# Supplementary Note: Sequential Substitutions in a Helical Minibinder Against the Endoribonuclease YbeY

The surface that the binder covers on YbeY, a bacterial endoribonuclease involved in ribosomal RNA maturation, is mostly greasy with a charged rim. Neighbouring strands supply L4, I5 and K6, then S38, I39 and L40, then S65, F66 and S67, then D79 and I81. A helix adds M50, D53, F54 and F55. H112 lies at one side, and a loop carrying Y68, D70, G71 and E75 lies at another.

Target sequence: MAVLIKNSQRLMKLNRSAIARVTGELLASLKLDDRDLSILLVDDRKIAVMNRDFFGKDRPTNVISFSYLDGMPGEAVGDIIISVERADDEAREADIPFYERLFGLIVHGLVHIMGYDHVKGASEARKMRYREKKLMGLVLEHPVFRALVE

The binder is a 69-residue minibinder that meets this surface with helix 1, helix 3 and its two chain ends. At the outset, F5, F9 and F58 pack against the target's aromatic residues, M66 covers the strands, and R13 and Y62 both reach D79.

Starting binder sequence: MSKKFDKLFQLLRGEVKEILKENPHIDDPDEVYDLLVERLKEKGLFSDDPSFLPAARFAVSYLYIMFFK

Co-folded model of the target and the binder:
Amino acid sequence: MAVLIKNSQRLMKLNRSAIARVTGELLASLKLDDRDLSILLVDDRKIAVMNRDFFGKDRPTNVISFSYLDGMPGEAVGDIIISVERADDEAREADIPFYERLFGLIVHGLVHIMGYDHVKGASEARKMRYREKKLMGLVLEHPVFRALVE
Amino acid sequence: MSKKFDKLFQLLRGEVKEILKENPHIDDPDEVYDLLVERLKEKGLFSDDPSFLPAARFAVSYLYIMFFK
């Protein structure tokens, strides 16, 4: 299993090894630690282009994810693209640490990779929120995460 | 995210990786893109959907950044 993180923005310096370690433990909790995950960190401009190109939505978003959960063995389990610029803005607006918001977006992407789709109704939406809360609990208690925000 | 976009990106991701594996000396993403379009046409996987070509160009850029740069 490998969490591959690529920083394709210059607005913020990021601790990629810490992000990979915490995210790897999230994958292990989902029993996906034998799969690879790729995370691309971009700015608002880049993610808005991606959102338009793939989904026809002409506005920025904070996270895009692609799921390969039902793909062939040995393939990556997904790709997650995050605007760190949007994450930073949202963290400031909510008065929380940047890395708390960043991991919130990673968790959201992982839940989408697992196939918990809001469109399938209120019961599935509640399951998604429960799963996100459980994963975020693991993040908030993780000593590497705490070192990032303290 | 729609499952069709997941499958589209997964397809493009795999084809770009094969092209780069077969052509390790290429360092021009536009050349990789041209090969991708030809490869998809030969396999009957080319689509007239207007988002197809921009998605293919993004897949080339993404994989180049993630795995070769």

All structures and outcomes here are computed, with binding effects inferred from modelled complexes; nothing was measured in the laboratory. Each round is compared with the working design, meaning the best design so far.

## 1. Round 1: M1W + F67L

The substitutions M1W + F67L are predicted to impair binding severely, and the working design stays as it was. M1, in the loop before helix 1, had packed on the target's F55 and I64, while F67, near the end of helix 3, had packed on L4. With both changed, the model no longer places either residue reliably. The bulk of tryptophan may be hard to fit at the chain end, but the pair was tested together, so the damage cannot be assigned to one substitution.

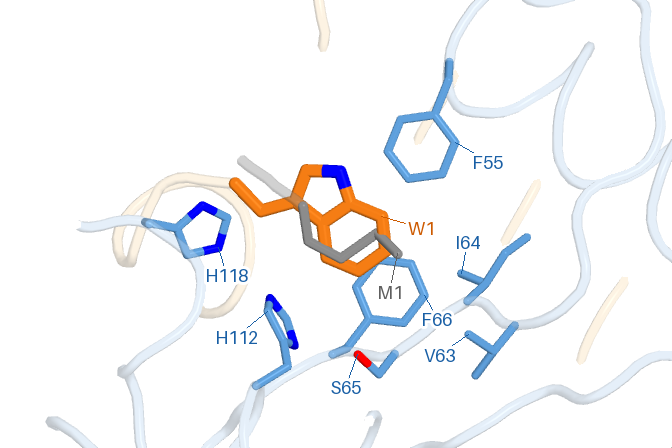
Close-up of M1W, with the old side chain in gray, the new one in orange and target residues including F55, I64 and H112 in blue. Here and below, any dashes link polar atoms that lie close in one sampled model; the text counts only contacts that most of the models share.

## 2. Round 2: F9H

With F9H, predicted affinity is essentially unchanged, and the substitution is not kept. F9 lies on helix 1 and packs on the target's F54, F66 and Y68. H9 still packs on F66 and Y68 and gains hydrogen bonds to Y68 and D79, but it loses F54. A plausible reading is that the new polar contacts roughly pay for the lost greasy one.

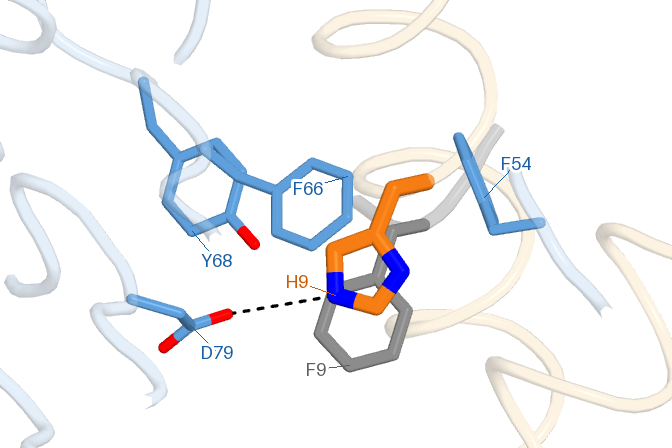
Close-up of F9H beside target residues F54, F66, Y68 and D79.

## 3. Round 3: A59M

The substitution A59M is predicted to stabilize the complex, and it joins the working design. A59, on helix 3, had no steady contact with the target, and M59 itself only grazes Y68. The larger shifts are nearby: Y62 now packs on M50, I65 trades K6 for L40, and M66 adds I39. In exchange, F5 loses F55 and D6 loses its packing on F66. The longer, greasy side chain may help helix 3 settle differently over the strands, though its own contact is too weak to explain the gain.

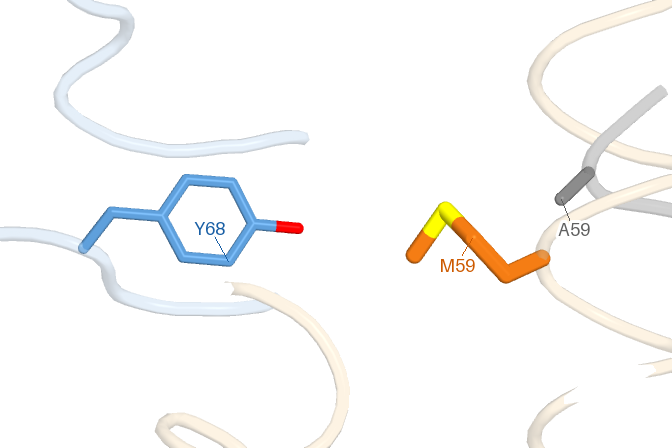
Close-up of A59M near target residue Y68.

## 4. Round 4: F58G

Predicted binding is improved by F58G, which is carried forward. F58 sits on helix 3, where its ring packed on the target's M50, F54, I64 and F66. G58 has no side chain and lies only loosely against D53 and F54. Meanwhile the backbone of A55 gains a hydrogen bond to the backbone of D53, and M59 now packs on F54 and F66. F5 and A55 lose their packing on F54, and Y62 loses M50. One inference is that removing the bulky ring makes room for M59 to take over part of the aromatic patch.

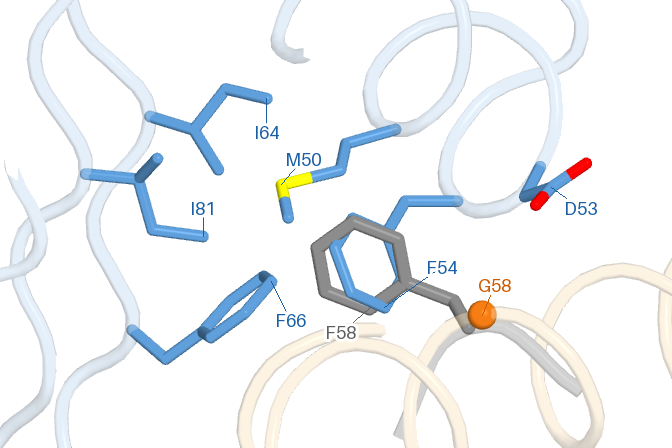
Close-up of F58G, with target residues M50, D53, F54, I64, F66 and I81.

## 5. Round 5: A55L

The substitution A55L is computed to be unfavorable, so A55 is retained. This residue lies early in helix 3, where its backbone hydrogen-bonds to the backbone of the target's D53. L55 packs on F54 instead, and that backbone bond disappears. Elsewhere, F5 gains F66 and F9 gains Y68, but D6 loses a hydrogen bond to H112, F9 loses F55 and M59 loses F66. Leucine's extra bulk probably pushes this stretch of helix away from its close approach to D53.

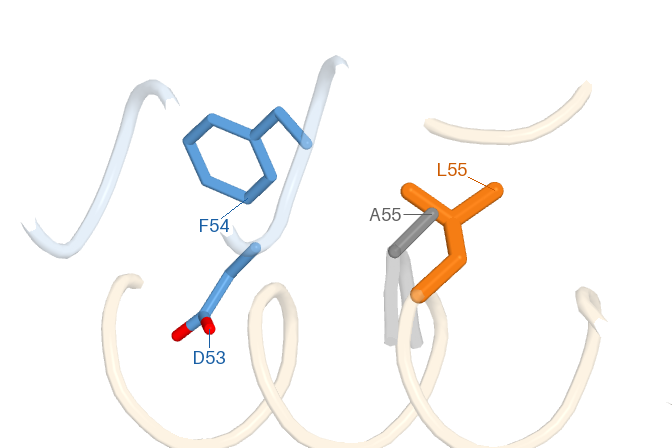
Close-up of A55L beside target residues D53 and F54.

## 6. Round 6: F9A + G14R

Together, F9A + G14R increase predicted affinity, and both enter the working design. On helix 1, F9 had packed on the target's F54, F55 and F66; A9 keeps only F66, while F5 picks up F54. Further along the same helix, G14 had no steady contact, whereas R14 forms a salt bridge with E75. Pairing a positive side chain with that acidic residue is a likely source of benefit, but the two substitutions were not separated, so the share owed to each is unknown.

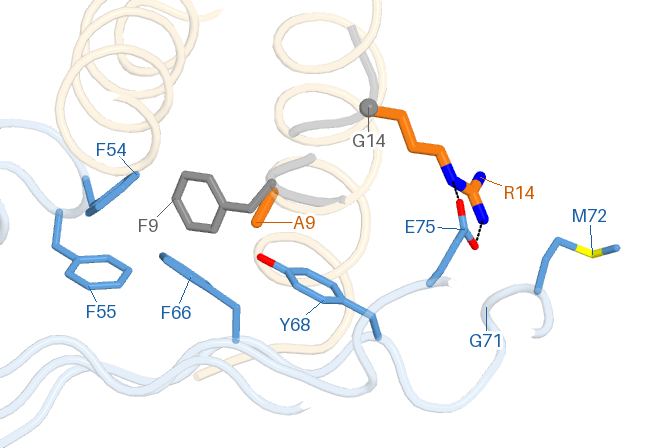
Close-up of F9A and G14R, with target residues including F54, F66, Y68 and E75.

## 7. Round 7: M1N + P54G

The pair M1N + P54G is predicted to improve binding, and both are carried forward. M1 had packed on the target's F55, with its backbone hydrogen-bonded to H112. N1 packs on F55 and H112, and its side chain hydrogen-bonds to the backbone of S65. At the start of helix 3, P54 had packed on D53, while G54 sits only loosely near D53 and F54. R13 gains a hydrogen bond to S38, though backbone bonds from A55 to D53 and from I65 to K6 are lost. Asparagine's polarity suits the exposed backbone at S65, but the pair does not show which substitution matters more.

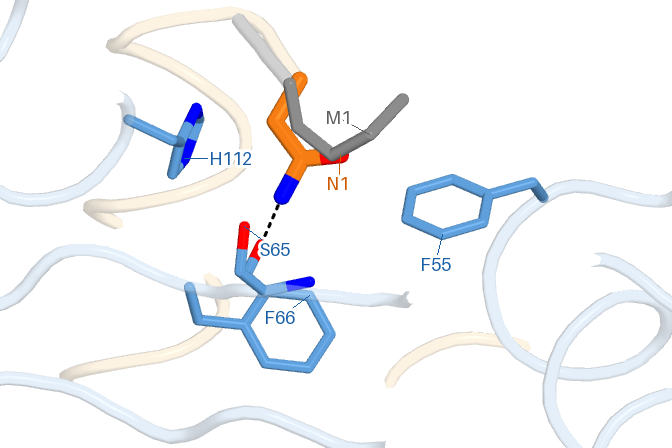
Close-up of M1N, with target residues F55, S65, F66 and H112.

## 8. Round 8: Y62F + K69A

Substituting Y62F + K69A leaves predicted binding unchanged, and neither is kept. Y62, on helix 3, packs on the target's L40, D79 and I81 and hydrogen-bonds to D79. F62 keeps all the packing and loses only that bond. K69, the last residue, uses its backbone to hydrogen-bond to K6, and A69 does the same. Since R13 still pairs with D79, the lost hydroxyl may cost little.

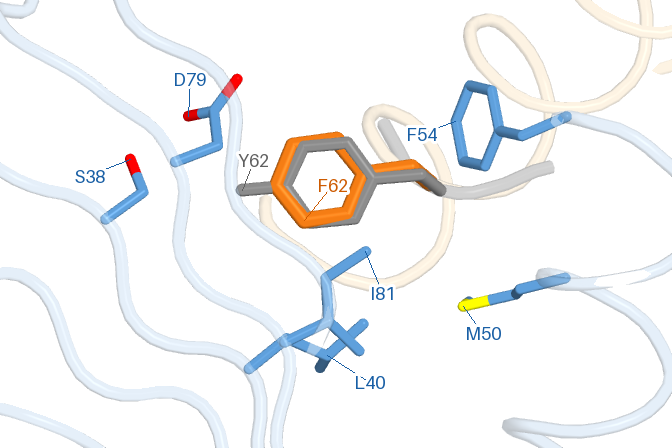
Close-up of Y62F, with target residues S38, L40, M50, F54, D79 and I81.

## 9. Round 9: Q10W

Q10W makes no real difference to predicted affinity, and the working design keeps Q10. This helix 1 residue packs on the target's Y68; W10 does too, and adds E75. The price appears nearby, where D6 loses its hydrogen bond to H112, R13 its bond to S38 and R14 its salt bridge with E75. The larger aromatic surface is perhaps offset by these polar losses.

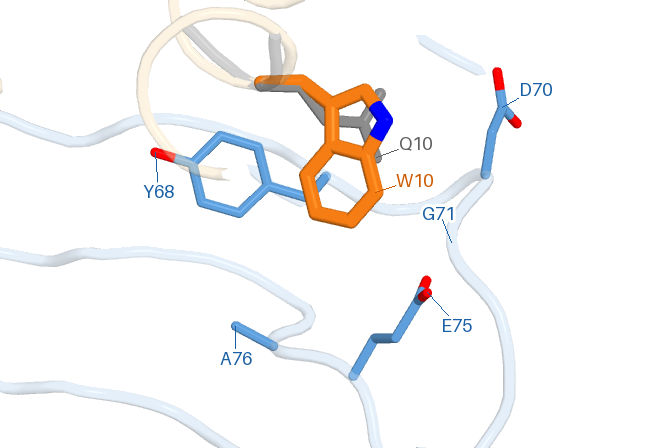
Close-up of Q10W, with target residues Y68, D70, G71, E75 and A76.

## 10. Round 10: G54A

The substitution G54A is predicted to destabilize the complex, and G54 stays. Both glycine and alanine lie loosely near the target's D53 and F54 at the start of helix 3, and with A54 in place Y62 even gains packing on F54. The contacts therefore do not account for the drop. The only chemical difference is one methyl group, which may be slightly too much for a tight spot.

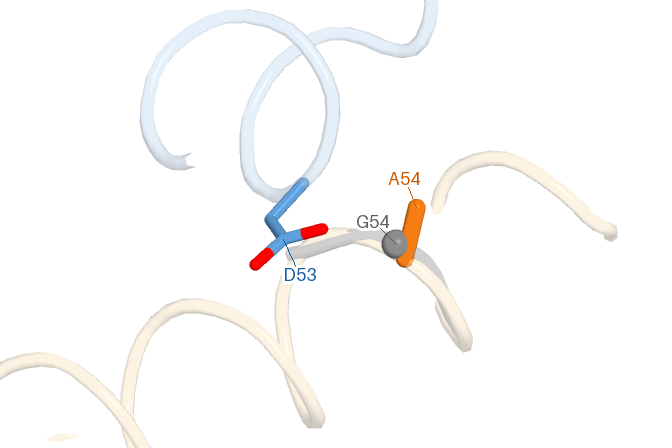
Close-up of G54A next to target residue D53.

## 11. Round 11: N1Q

With N1Q, predicted binding holds level, and N1 is retained. The longer Q1 still packs on the target's F55 and still hydrogen-bonds through its side chain to the backbone of S65, but it no longer packs on H112. Both side chains end in the same amide group, which probably explains why they are interchangeable here.

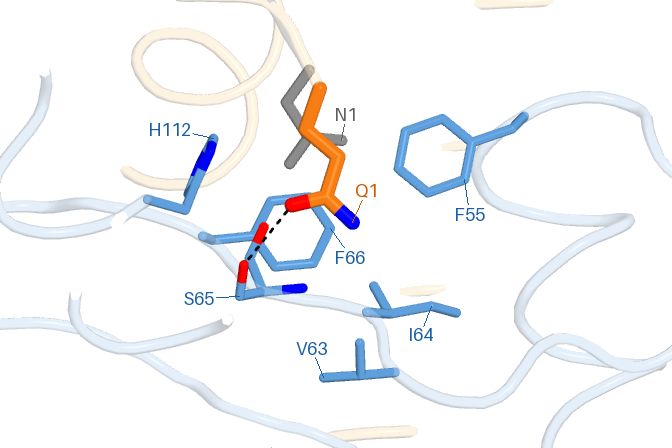
Close-up of N1Q, with target residues including F55, S65 and H112.

## 12. Round 12: D6N

D6N is computed to be neutral, and it is not adopted. On helix 1, D6 packs on the target's S67, hydrogen-bonds to that residue's backbone and also hydrogen-bonds to H112. N6 keeps both interactions with S67 and loses the one with H112. The negative charge seems dispensable here, perhaps because asparagine is nearly the same size and remains polar.

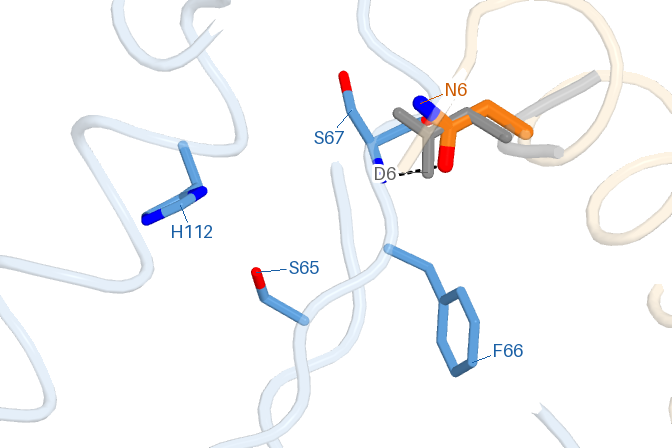
Close-up of D6N, with target residues S65, F66, S67 and H112.

## 13. Round 13: D6E + Y62F

The combination D6E + Y62F gives no predicted gain or loss, so the working design stands. E6 still packs on the target's S67 but loses the hydrogen bonds to the S67 backbone and to H112. F62 again keeps its packing on L40, D79 and I81 without the bond to D79. N1 also loses its contacts with F55 and S65. So many lost contacts would suggest a penalty, and the contacts do not explain its absence.

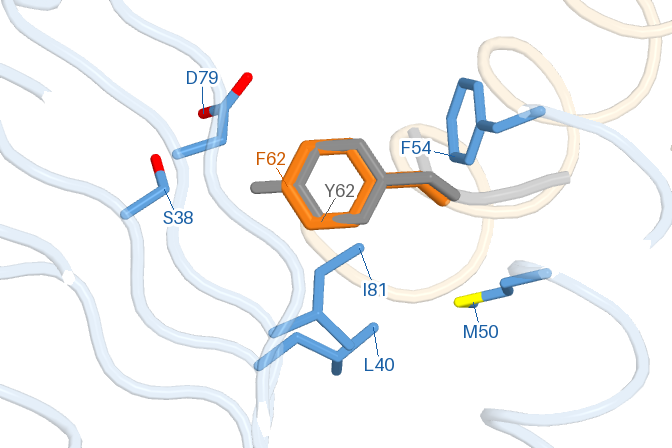
Close-up of Y62F as modelled alongside D6E, with target residues including L40, D79 and I81.

## 14. Round 14: Q10N + A55V

Q10N + A55V are predicted to bind about as well as the working design, and they are set aside. N10 still packs on the target's Y68 and adds a hydrogen bond to E75. V55 packs on F54, which A55 only grazed. Against this, F5 loses F54 and D6 loses its hydrogen bond to H112. Gains and losses appear to balance, though the pair could also hide opposing effects.

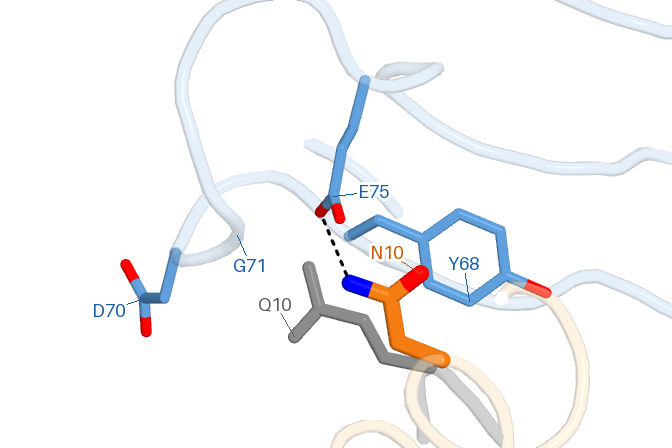
Close-up of Q10N, with target residues Y68, D70, G71 and E75.

## 15. Round 15: R13W + R57P

The substitutions R13W + R57P are predicted to reduce affinity drastically, and both are rejected. R13, on helix 1, forms a salt bridge with the target's D79, packs on D79 and Y68, and hydrogen-bonds to S38. R57, on helix 3, only skims D53. After the change, neither position has a dependable modelled placement. Tryptophan removes the charge that answers D79, and proline tends to disrupt helices; either could be responsible, and the pair does not say which.

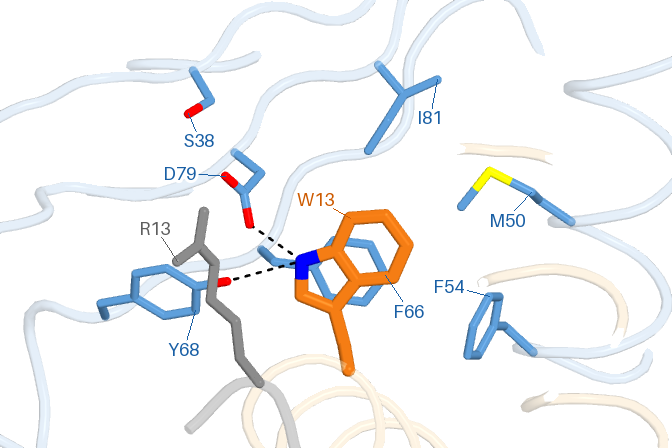
Close-up of R13W, with target residues including S38, Y68 and D79.

## 16. Round 16: K69I

K69I has no appreciable effect on predicted binding, and K69 remains. The backbone of I69 keeps the hydrogen bond to the target's K6. Backbone bonds from A55 to D53 and from I65 to K6 appear, and M59 packs on F66, while R13 loses its bond to S38. Because the contact at this position comes from the backbone, the identity of the side chain probably matters little.

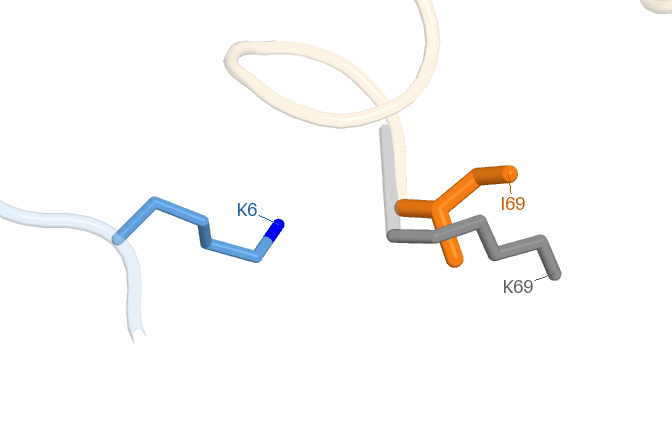
Close-up of K69I beside target residue K6.

## The final design

The best design overall is the one reached in Round 7, carrying M1N, F9A, G14R, P54G, F58G and A59M. It is predicted to bind far better than the starting binder.

Final binder sequence: NSKKFDKLAQLLRREVKEILKENPHIDDPDEVYDLLVERLKEKGLFSDDPSFLGAARGMVSYLYIMFFK

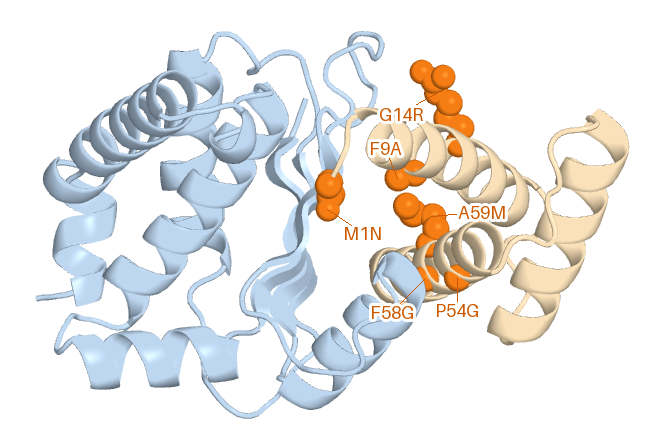
The whole final complex, with the target in pale blue, the binder in pale orange and the side chains that differ from the start as orange spheres.

## What this target wants from a binder

The predictions favor a helix 3 that is slim where it approaches the target's D53 and F54. Glycine is preferred to phenylalanine at 58 and to alanine at 54, and alanine to leucine at 55; valine at 55 was neutral, but only alongside Q10N. A long, greasy methionine is favored at 59, while M66 spans the strands from L4 to L40 and was never varied.

On helix 1, positive charge suits the acidic rim. R13 faces D79 and R14 faces E75, though both were tested only in pairs, so their individual value is inferred. Position 9 does not need a large aromatic residue: histidine was neutral, and alanine was part of a favorable pair.

Other positions are tolerant. Position 6 accepts aspartate or asparagine, position 10 accepts glutamine or tryptophan, and position 1 accepts either amide side chain. Tyrosine at 62 could become phenylalanine without predicted cost in two paired tests, and position 69 contributes through its backbone.

The predictions advise against adding bulk at 54 or 55. They also urge caution with tryptophan at 1 or 13, leucine at 67 and proline at 57, all of which appeared in pairs with large predicted losses.